# Nanobody substitutions at the surface of FliT

The target is FliT from Chitinimonas taiwanensis: MAYRDLLLSTQELQTLARQEEWDALLEALPRQQAAQQAIEAAAPNLQQMPAEQREVLVDLLQQVEAANKETMTRIAAWRAEVATILDEIDSTRANAQRLHRAYGA

The starting nanobody, numbered sequentially along its chain: QVQLQESGGGLVQAGGSLRLSCAASGTISSVNSMGWYRQAPGKERELVAGITFFGSTNYADSVKGRFTISRDNAKNTVYLQMNSLKPEDTAVYYCAVPGTIGAFGLEDVDYWGQGTQVTVSS

Predicted complex (target, then binder):
């Protein structure tokens, strides 16, 4: 259950990031976090499980890591775009304040 | 089959900083948790900081706010940034790989490094 939840939630986040649906992505984050926490709480022992089960789990976690890496790259690009917009807004406000001091009261 | 090589230890004055690195080589799963443990003279080995594959961290109370664990999964490397060092931080620091996801007990560790000495002088 927790591993299926992790894979599905990870794929959902990846899809939302590709679609630039950032509000929906933020709303979906808790589901992935809950799945990660459930796996950590269960504390599976990779060396004590049958090799076939270990290989499936390792493959699943590697898929999750790859998808998360893409999602985080897209989030970073989005944050950089927002920061650029905010800098432009701050510069416009600073310029307006300078003009007001120079010509107005 | 699995080798853990610690580096970055040494002698430092109280208040100073050190950064430990541990590179894993051999047949190691990239999804394992990694951790730093330490053993001071006359004391039992204890967890300092652990980090899971997902990035969740676990710190000993004595180092919270001063030490930061991080990892680079592509390099199978774990780091420990140690700031505001105190003489009581003097110990041999061991890199370790637990066999579990999420548990950092001494009994959970599958592989130990050789250790690196950290000495903090007053």
């Amino acid at each position: 259950m927790a591993y299926r939840d992790l894979l599905l939630s990870t794929q959902e986040l990846q899809t939302l990031a590709r679609q630039e649906e950032w509000d929906a992505l933020l709303e979906a984050l808790p589901r992935q976090q809950a799945a990660q926490q459930a796996i950590e709480a269960a504390a599976p022992n990779l060396q004590q499980m049958p090799a076939e089960q270990r290989e499936v789990l390792v493959d699943l976690l590697q898929q999750v890591e790859a998808a998360n890496k893409e999602t985080m790259t897209r989030i970073a690009a989005w944050r950089a775009e927002v920061a650029t917009i905010l800098d432009e807004i701050d510069s416009t406000r600073a310029n307006a304040q300078r003009l007001h001091r120079a010509y107005g009261a | 089959q699995v080798q853990l090589q610690e580096s970055g230890g040494g002698l430092v004055q109280a208040g100073g900083s050190l950064r430990l690195s541990c590179a894993a080589s051999g047949t190691i799963s990239s999804v394992n948790s990694m951790g730093w443990y330490r053993q001071a003279p006359g004391k039992e080995r204890e967890l300092v900081a652990g980090i899971t594959f997902f990035g969740s961290t676990n710190y000993a109370d004595s180092v919270k706010g001063r030490f930061t664990i991080s990892r680079d999964n592509a390099k199978n490397t774990v780091y420990l940034q140690m700031n505001s060092l105190k003489p009581e931080d003097t110990a041999v620091y061991y890199c370790a790989v637990p066999g579990t996801i999420g548990a950092f007990g001494l009994e959970d560790v599958d592989y130990w490094g050789q250790g690196t000495q950290v000495t903090v002088s007053s």

Every structure and every effect on binding described here comes from a model, with nothing measured at the bench.

## 1. F54A

F54, in the nanobody's CDR2, rests against FliT's helical residues L6, Q36, I39, E40 and L61. With alanine there, predicted affinity is far lower, and the model finds no reliable placement for the nanobody. A methyl group probably leaves empty most of the space the ring filled.

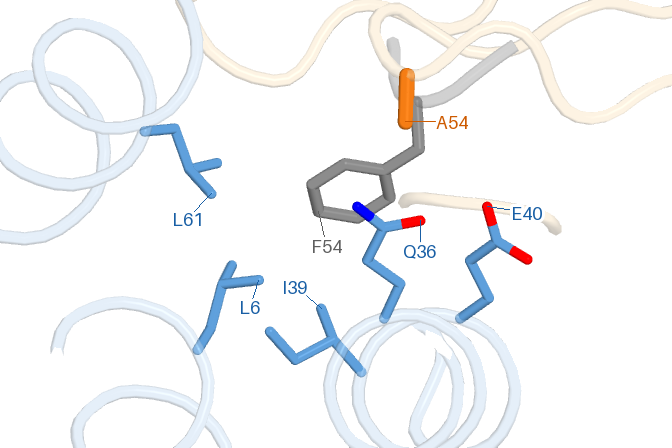
F54A on the earlier pose by FliT's L6, Q36, I39, E40 and L61, with the old side chain gray, the new one orange and target residues blue. These views use one predicted model apiece and draw its polar contacts as dashes; the discussion ignores those that don't recur across predictions.

## 2. T52H and F54T

The nanobody's T52 touches and hydrogen-bonds to FliT's E40, which F54's ring also contacts. This variant ranks far below the starting design, and its pose is uncertain. Threonine is a small, polar stand-in for phenylalanine, though histidine could also be responsible.

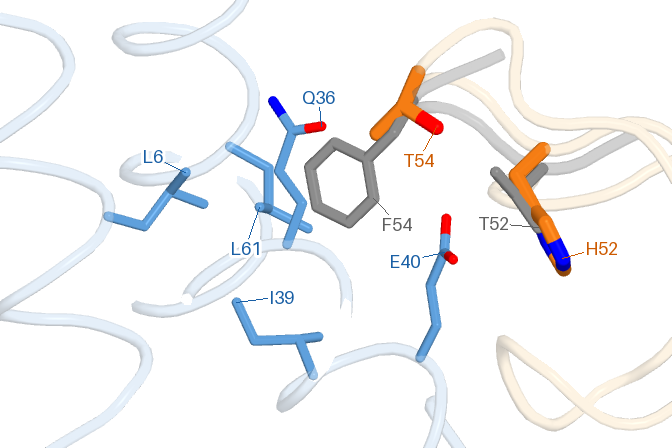
T52H and F54T laid onto the earlier pose, near FliT's L6, Q36, I39, E40 and L61.

## 3. T52Y and G99I

Tyrosine replaces T52, the partner of FliT's E40, and isoleucine replaces G99 in CDR3, whose backbone hydrogen-bonds to that of FliT's L46. By the model, the variant is much less likely to bind. No dependable pose emerges. Both substitutions add bulk where the chains come close, so crowding at either site is plausible.

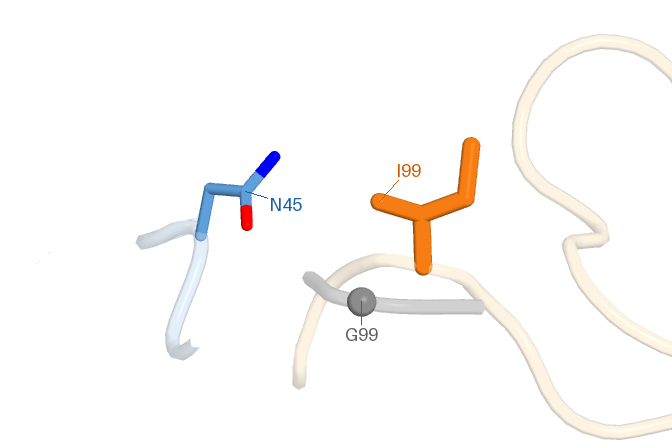
G99I beside FliT's N45.

## 4. F54Y and G102S

F54 gains a hydroxyl on its closely packed ring, while G102, a CDR3 residue that only grazes FliT's E40, becomes serine. Predicted affinity falls steeply.

The nanobody is modelled in a different pose. Y54 lies against FliT's D59, Q62 and Q63, with a backbone hydrogen bond to D59, and S102 brushes FliT's V56. These contacts apparently make a poor replacement for the original site, but either substitution could have prompted the move.

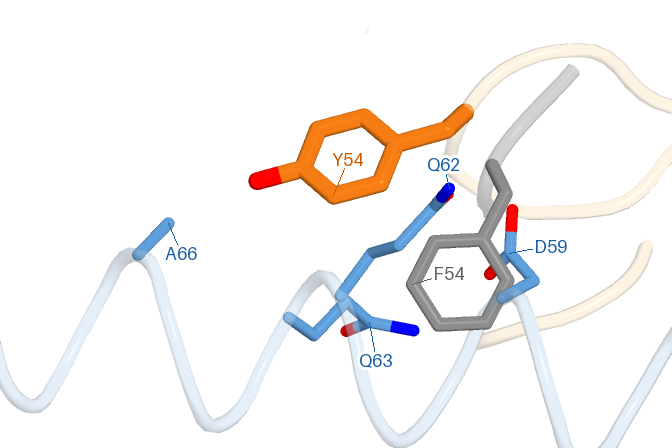
F54Y near FliT's D59, Q62, Q63 and A66, with the old binder laid onto the new pose.

## 5. F53W and G99R

The nanobody's F53 sits against FliT's L61 and E65, while G99 makes the backbone bond to L46. Enlarging both gives a variant that ranks much lower and has no convincing pose. Tryptophan may be too wide for the helix surface, or arginine may disturb the close approach of the two backbones.

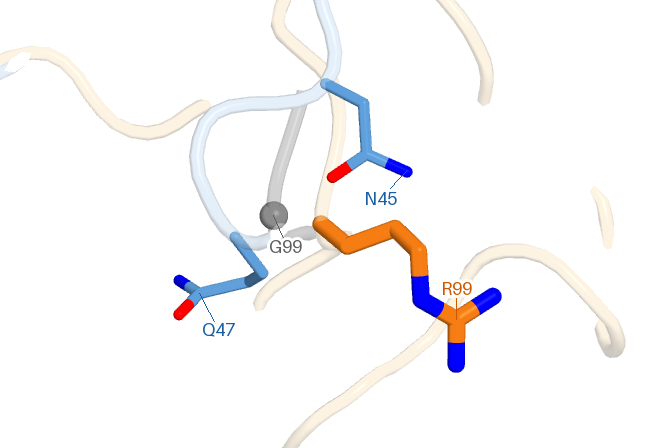
G99R with FliT's N45 and Q47.

## 6. F53N and G102M

Asparagine takes the place of F53, next to FliT's L61 and E65, and methionine that of G102, at the fringe of E40. The model finds binding far less likely and cannot settle on a placement. A short amide is a poor partner for leucine, although losing glycine's flexibility in CDR3 could matter too.

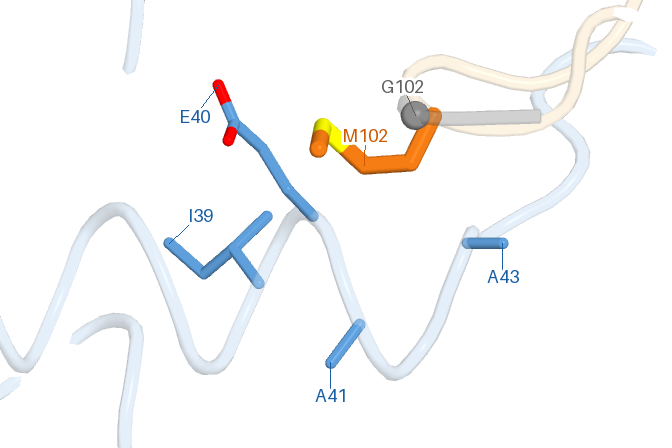
G102M laid onto the earlier pose, near FliT's I39, E40, A41 and A43.

## 7. F54Y and G99S

Tyrosine again replaces F54 in the patch around FliT's L6 and I39, now with serine at G99, opposite L46. Predicted affinity is much lower, and the pose is unresolved. Tyrosine is shared with variant 4, which casts suspicion on it, but both variants also give up a glycine.

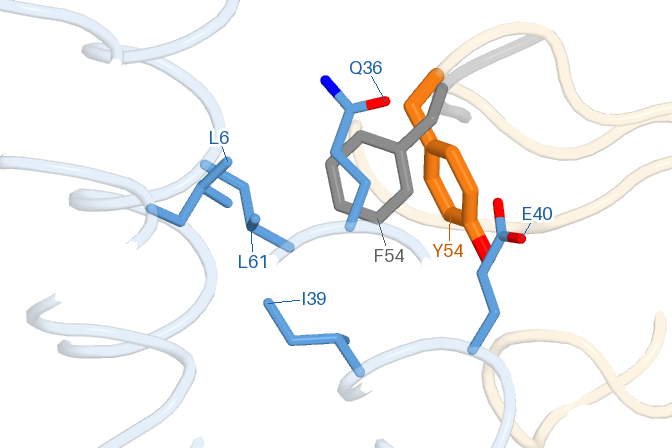
F54Y laid onto the earlier pose, among FliT's L6, Q36, I39, E40 and L61.

## 8. I101L and G102R

In CDR3, I101 nestles against FliT's loop residues P44 and L46 and forms a backbone hydrogen bond with P44. Its neighbor G102 hardly reaches E40. The variant ranks lower than the starting design.

L101 still touches P44, but the backbone bond and the L46 contact are gone. R102 meets FliT's A43, and the nanobody's Y111 settles against Q47, apparently without making up the loss. Either leucine's different branching or arginine's bulk may shift the loop.

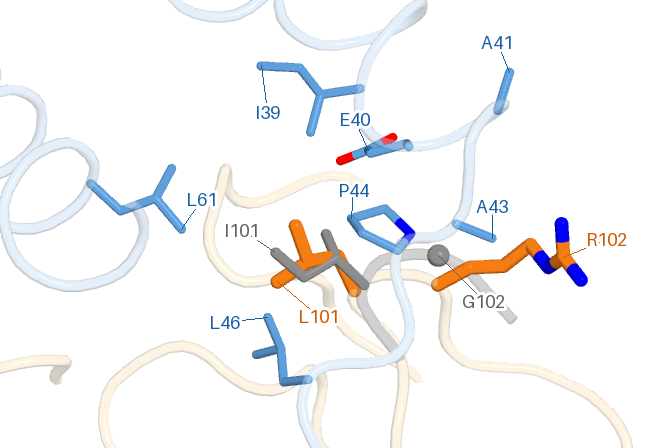
I101L and G102R near FliT's I39, E40, A43, P44 and L46.

## 9. F54I

Isoleucine alone replaces F54, the ring touching FliT's L6, Q36, I39, E40 and L61. The nanobody becomes far less likely to bind, by the model, and no trustworthy pose remains. Hydrophobicity seems insufficient here: a branched side chain lacks the ring's reach and flat face.

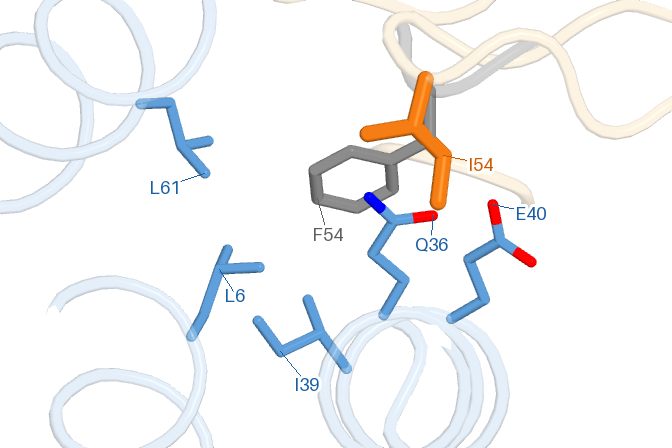
F54I laid onto the earlier pose, with FliT's L6, Q36, I39, E40 and L61.

## 10. F53Y and F54T

Both CDR2 phenylalanines change, F53 by FliT's L61 and E65 and F54 in the adjoining patch around I39. The variant ranks far lower, with its placement in doubt. Losing the ring at 54 could account for that, so this says little about tyrosine at 53.

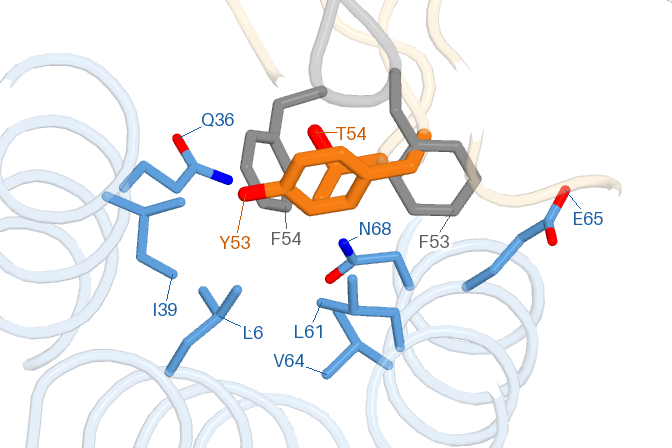
F53Y and F54T with FliT's L6, Q36, I39, L61, V64, E65 and N68.

## 11. T52H

Histidine now comes in on its own at T52, whose side chain lies against FliT's E40 and hydrogen-bonds to it. Predicted affinity drops sharply, and the model offers no firm pose. Histidine can also donate a hydrogen bond, but its larger ring probably cannot do so from the spot that suits threonine's hydroxyl.

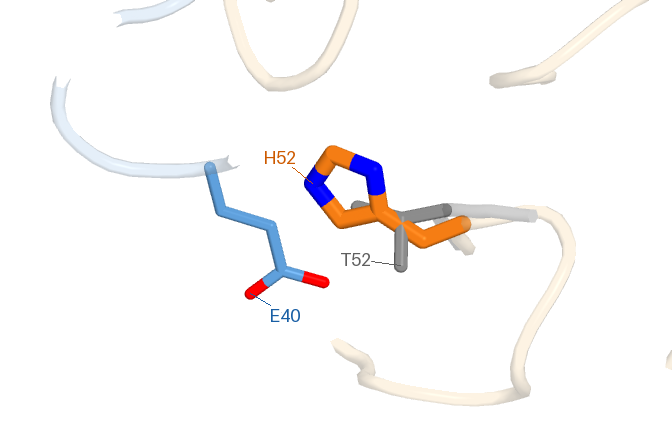
T52H laid onto the earlier pose, next to FliT's E40.

## 12. D110Y

D110, late in CDR3, makes only glancing contact with FliT's Q47. With tyrosine there, the nanobody ranks higher, and this variant becomes the current lead.

Y110 packs against Q47. An aromatic ring offers a broad surface for a glutamine to lie on, which likely turns a marginal contact into a useful one. Removing a negative charge near this acidic target may help as well.

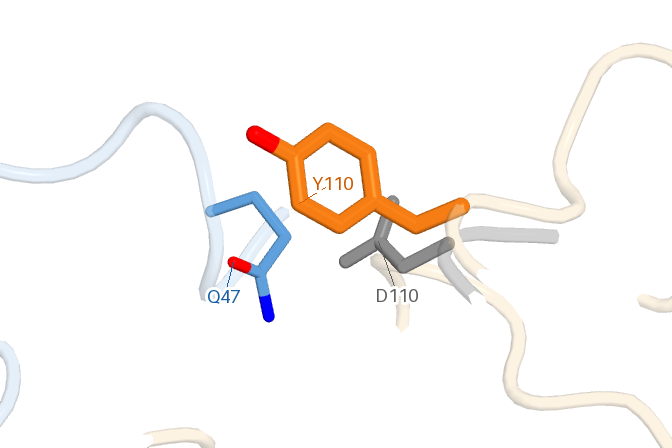
D110Y beside FliT's Q47.

## 13. F54P

With Y110 carried forward, proline replaces F54 at its site by FliT's L6, Q36, I39, E40 and L61. Binding is much less likely than for the current lead, by the model, and the pose is unreliable. Proline removes the aromatic surface and constrains the backbone, which may also distort CDR2.

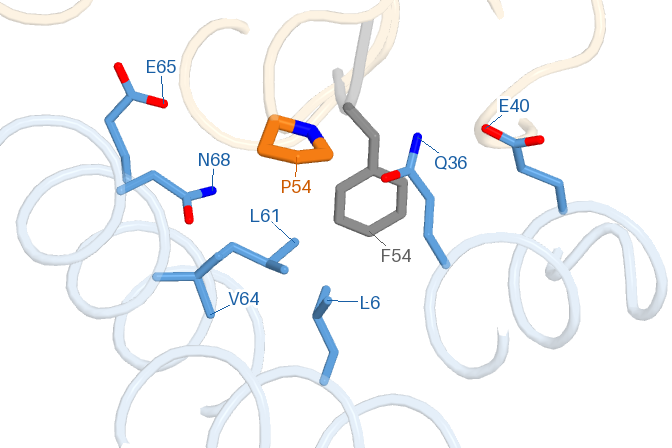
F54P with FliT's L6, Q36, E40, L61, V64, E65 and N68.

## 14. N32D and Y110F

N32, in CDR1, lightly brushes FliT's L46 and Q47, and Y110 rests on Q47. This variant ranks far below the current lead.

D32 makes a hydrogen bond to Q47 and F110 still lies against it, so the contacts do not explain the drop. A new negative charge at the interface could be costly, as could the missing tyrosine hydroxyl.

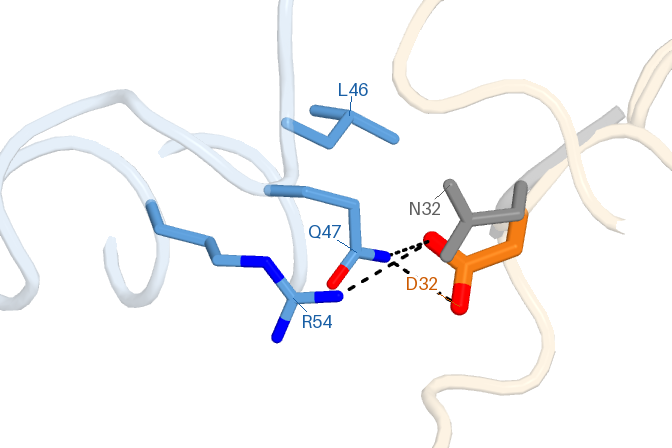
N32D near FliT's L46, Q47 and R54.

## 15. F53M and Y111F

Methionine replaces F53, which contacts FliT's L61 and E65, and phenylalanine replaces Y111, which scarcely meets Q47. Predicted affinity is higher, and both substitutions join Y110 in the current lead.

M53 keeps the L61 contact but not the one with E65, while F111 has no consistent contact with FliT. Elsewhere, the nanobody's S30 gains a hydrogen bond to E65 and I101 reaches I39. F54 loses touch with L61, and N73 stops packing against E65 but keeps its hydrogen bond there. Flexible methionine may let the loops settle more comfortably, though neither substitution can be credited alone.

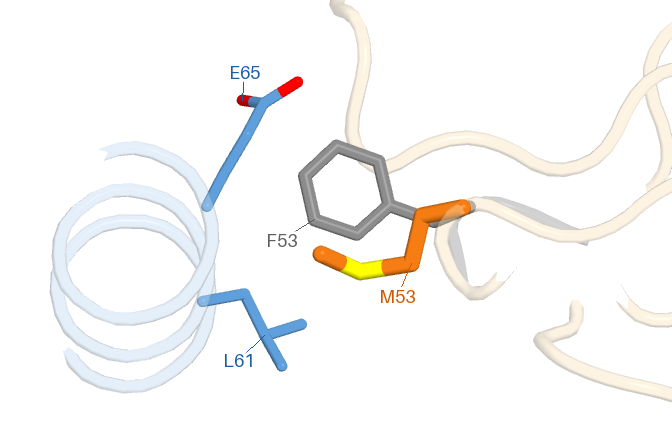
F53M with FliT's L61 and E65.

## 16. F54Y

In the current lead, F54 touches FliT's L6, Q36, I39 and E40, and this time tyrosine is the only substitution. By the model, the variant is far less likely to bind, and it lacks a credible pose. The extra hydroxyl is enough to do this, perhaps because the ring's tip has no room or no polar partner for it.

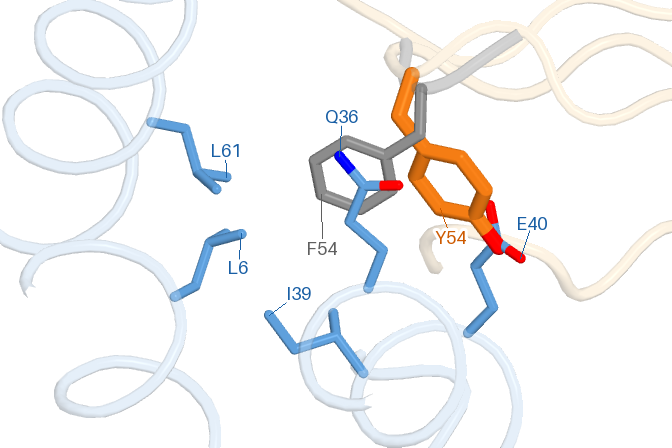
F54Y laid onto the earlier pose, beside FliT's L6, Q36, I39, E40 and L61.

## 17. M53V and I101G

M53 contacts FliT's L61, while I101 lies against I39, P44 and L46 and bonds to the backbone of P44. Shrinking both sends predicted affinity far lower and leaves the pose undetermined. Valine may fall short of L61, and glycine removes I101's hydrophobic surface while probably loosening CDR3.

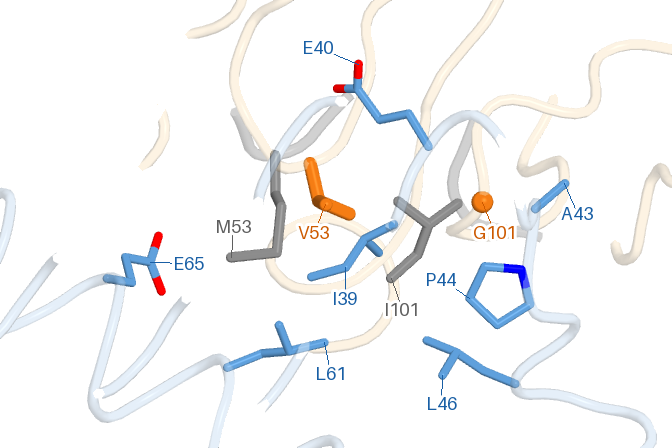
M53V and I101G laid onto the earlier pose, near FliT's I39, P44, L46, L61 and E65.

## 18. F54V

Valine replaces F54 against FliT's L6, Q36, I39 and E40. The variant ranks much lower than the current lead, and the model cannot place it with confidence. Like isoleucine, valine is probably too short and too branched to stand in for the ring.

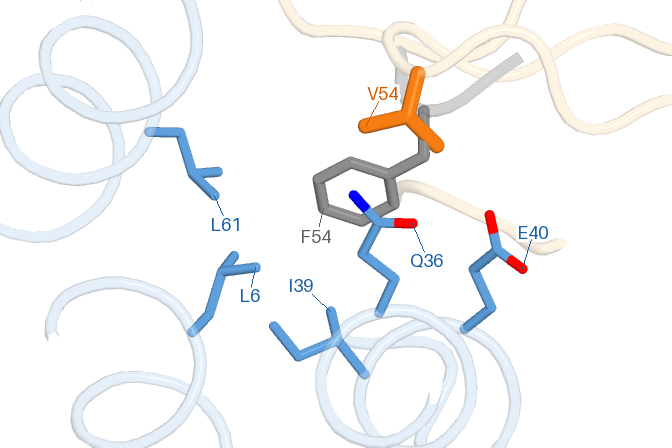
F54V laid onto the earlier pose, with FliT's L6, Q36, I39, E40 and L61.

## What FliT wants from a binder

The best design is variant 15, carrying F53M, D110Y and Y111F. It ranks far above the starting nanobody, and the model is confident in its interface.

Its sequence: QVQLQESGGGLVQAGGSLRLSCAASGTISSVNSMGWYRQAPGKERELVAGITMFGSTNYADSVKGRFTISRDNAKNTVYLQMNSLKPEDTAVYYCAVPGTIGAFGLEDVYFWGQGTQVTVSS

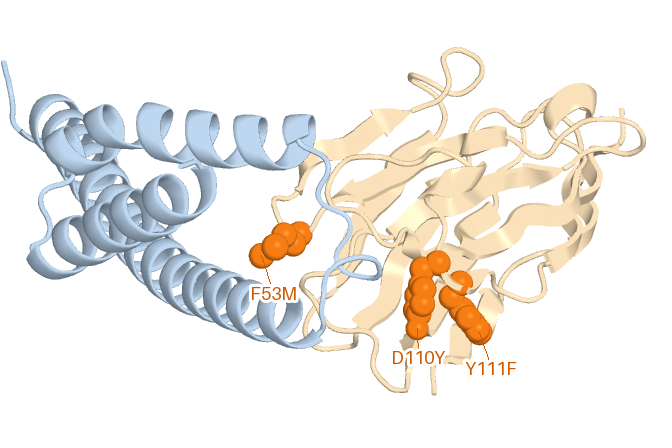
The final complex, with FliT pale blue, the nanobody pale orange and side chains that differ from the start as orange spheres.

Above all, the predictions favor phenylalanine at nanobody position 54, against FliT's L6, Q36, I39 and E40. Alanine, valine, isoleucine, proline and even tyrosine each rank far lower on their own. Next to it, FliT's E40 appears to suit small hydroxyl side chains, T52 and S56, and histidine at 52 is best avoided. Hydrophobic V31 and M53 cover FliT's L61, with V31 also on V58, while polar S30 and N73 hydrogen-bond to E65.

Along FliT's loop, the predictions favor keeping CDR3's G99, T100 and I101, which provide backbone bonds to L46 and P44 and close packing around them. Every variant altering G99, I101 or G102 ranks lower, though each carries a second substitution. At position 110, tyrosine is preferred to aspartate against FliT's Q47, the one gain traced to a single substitution. Pairing N32D with Y110F is disfavored despite its added hydrogen bond, so a new contact alone is no guarantee of higher predicted affinity.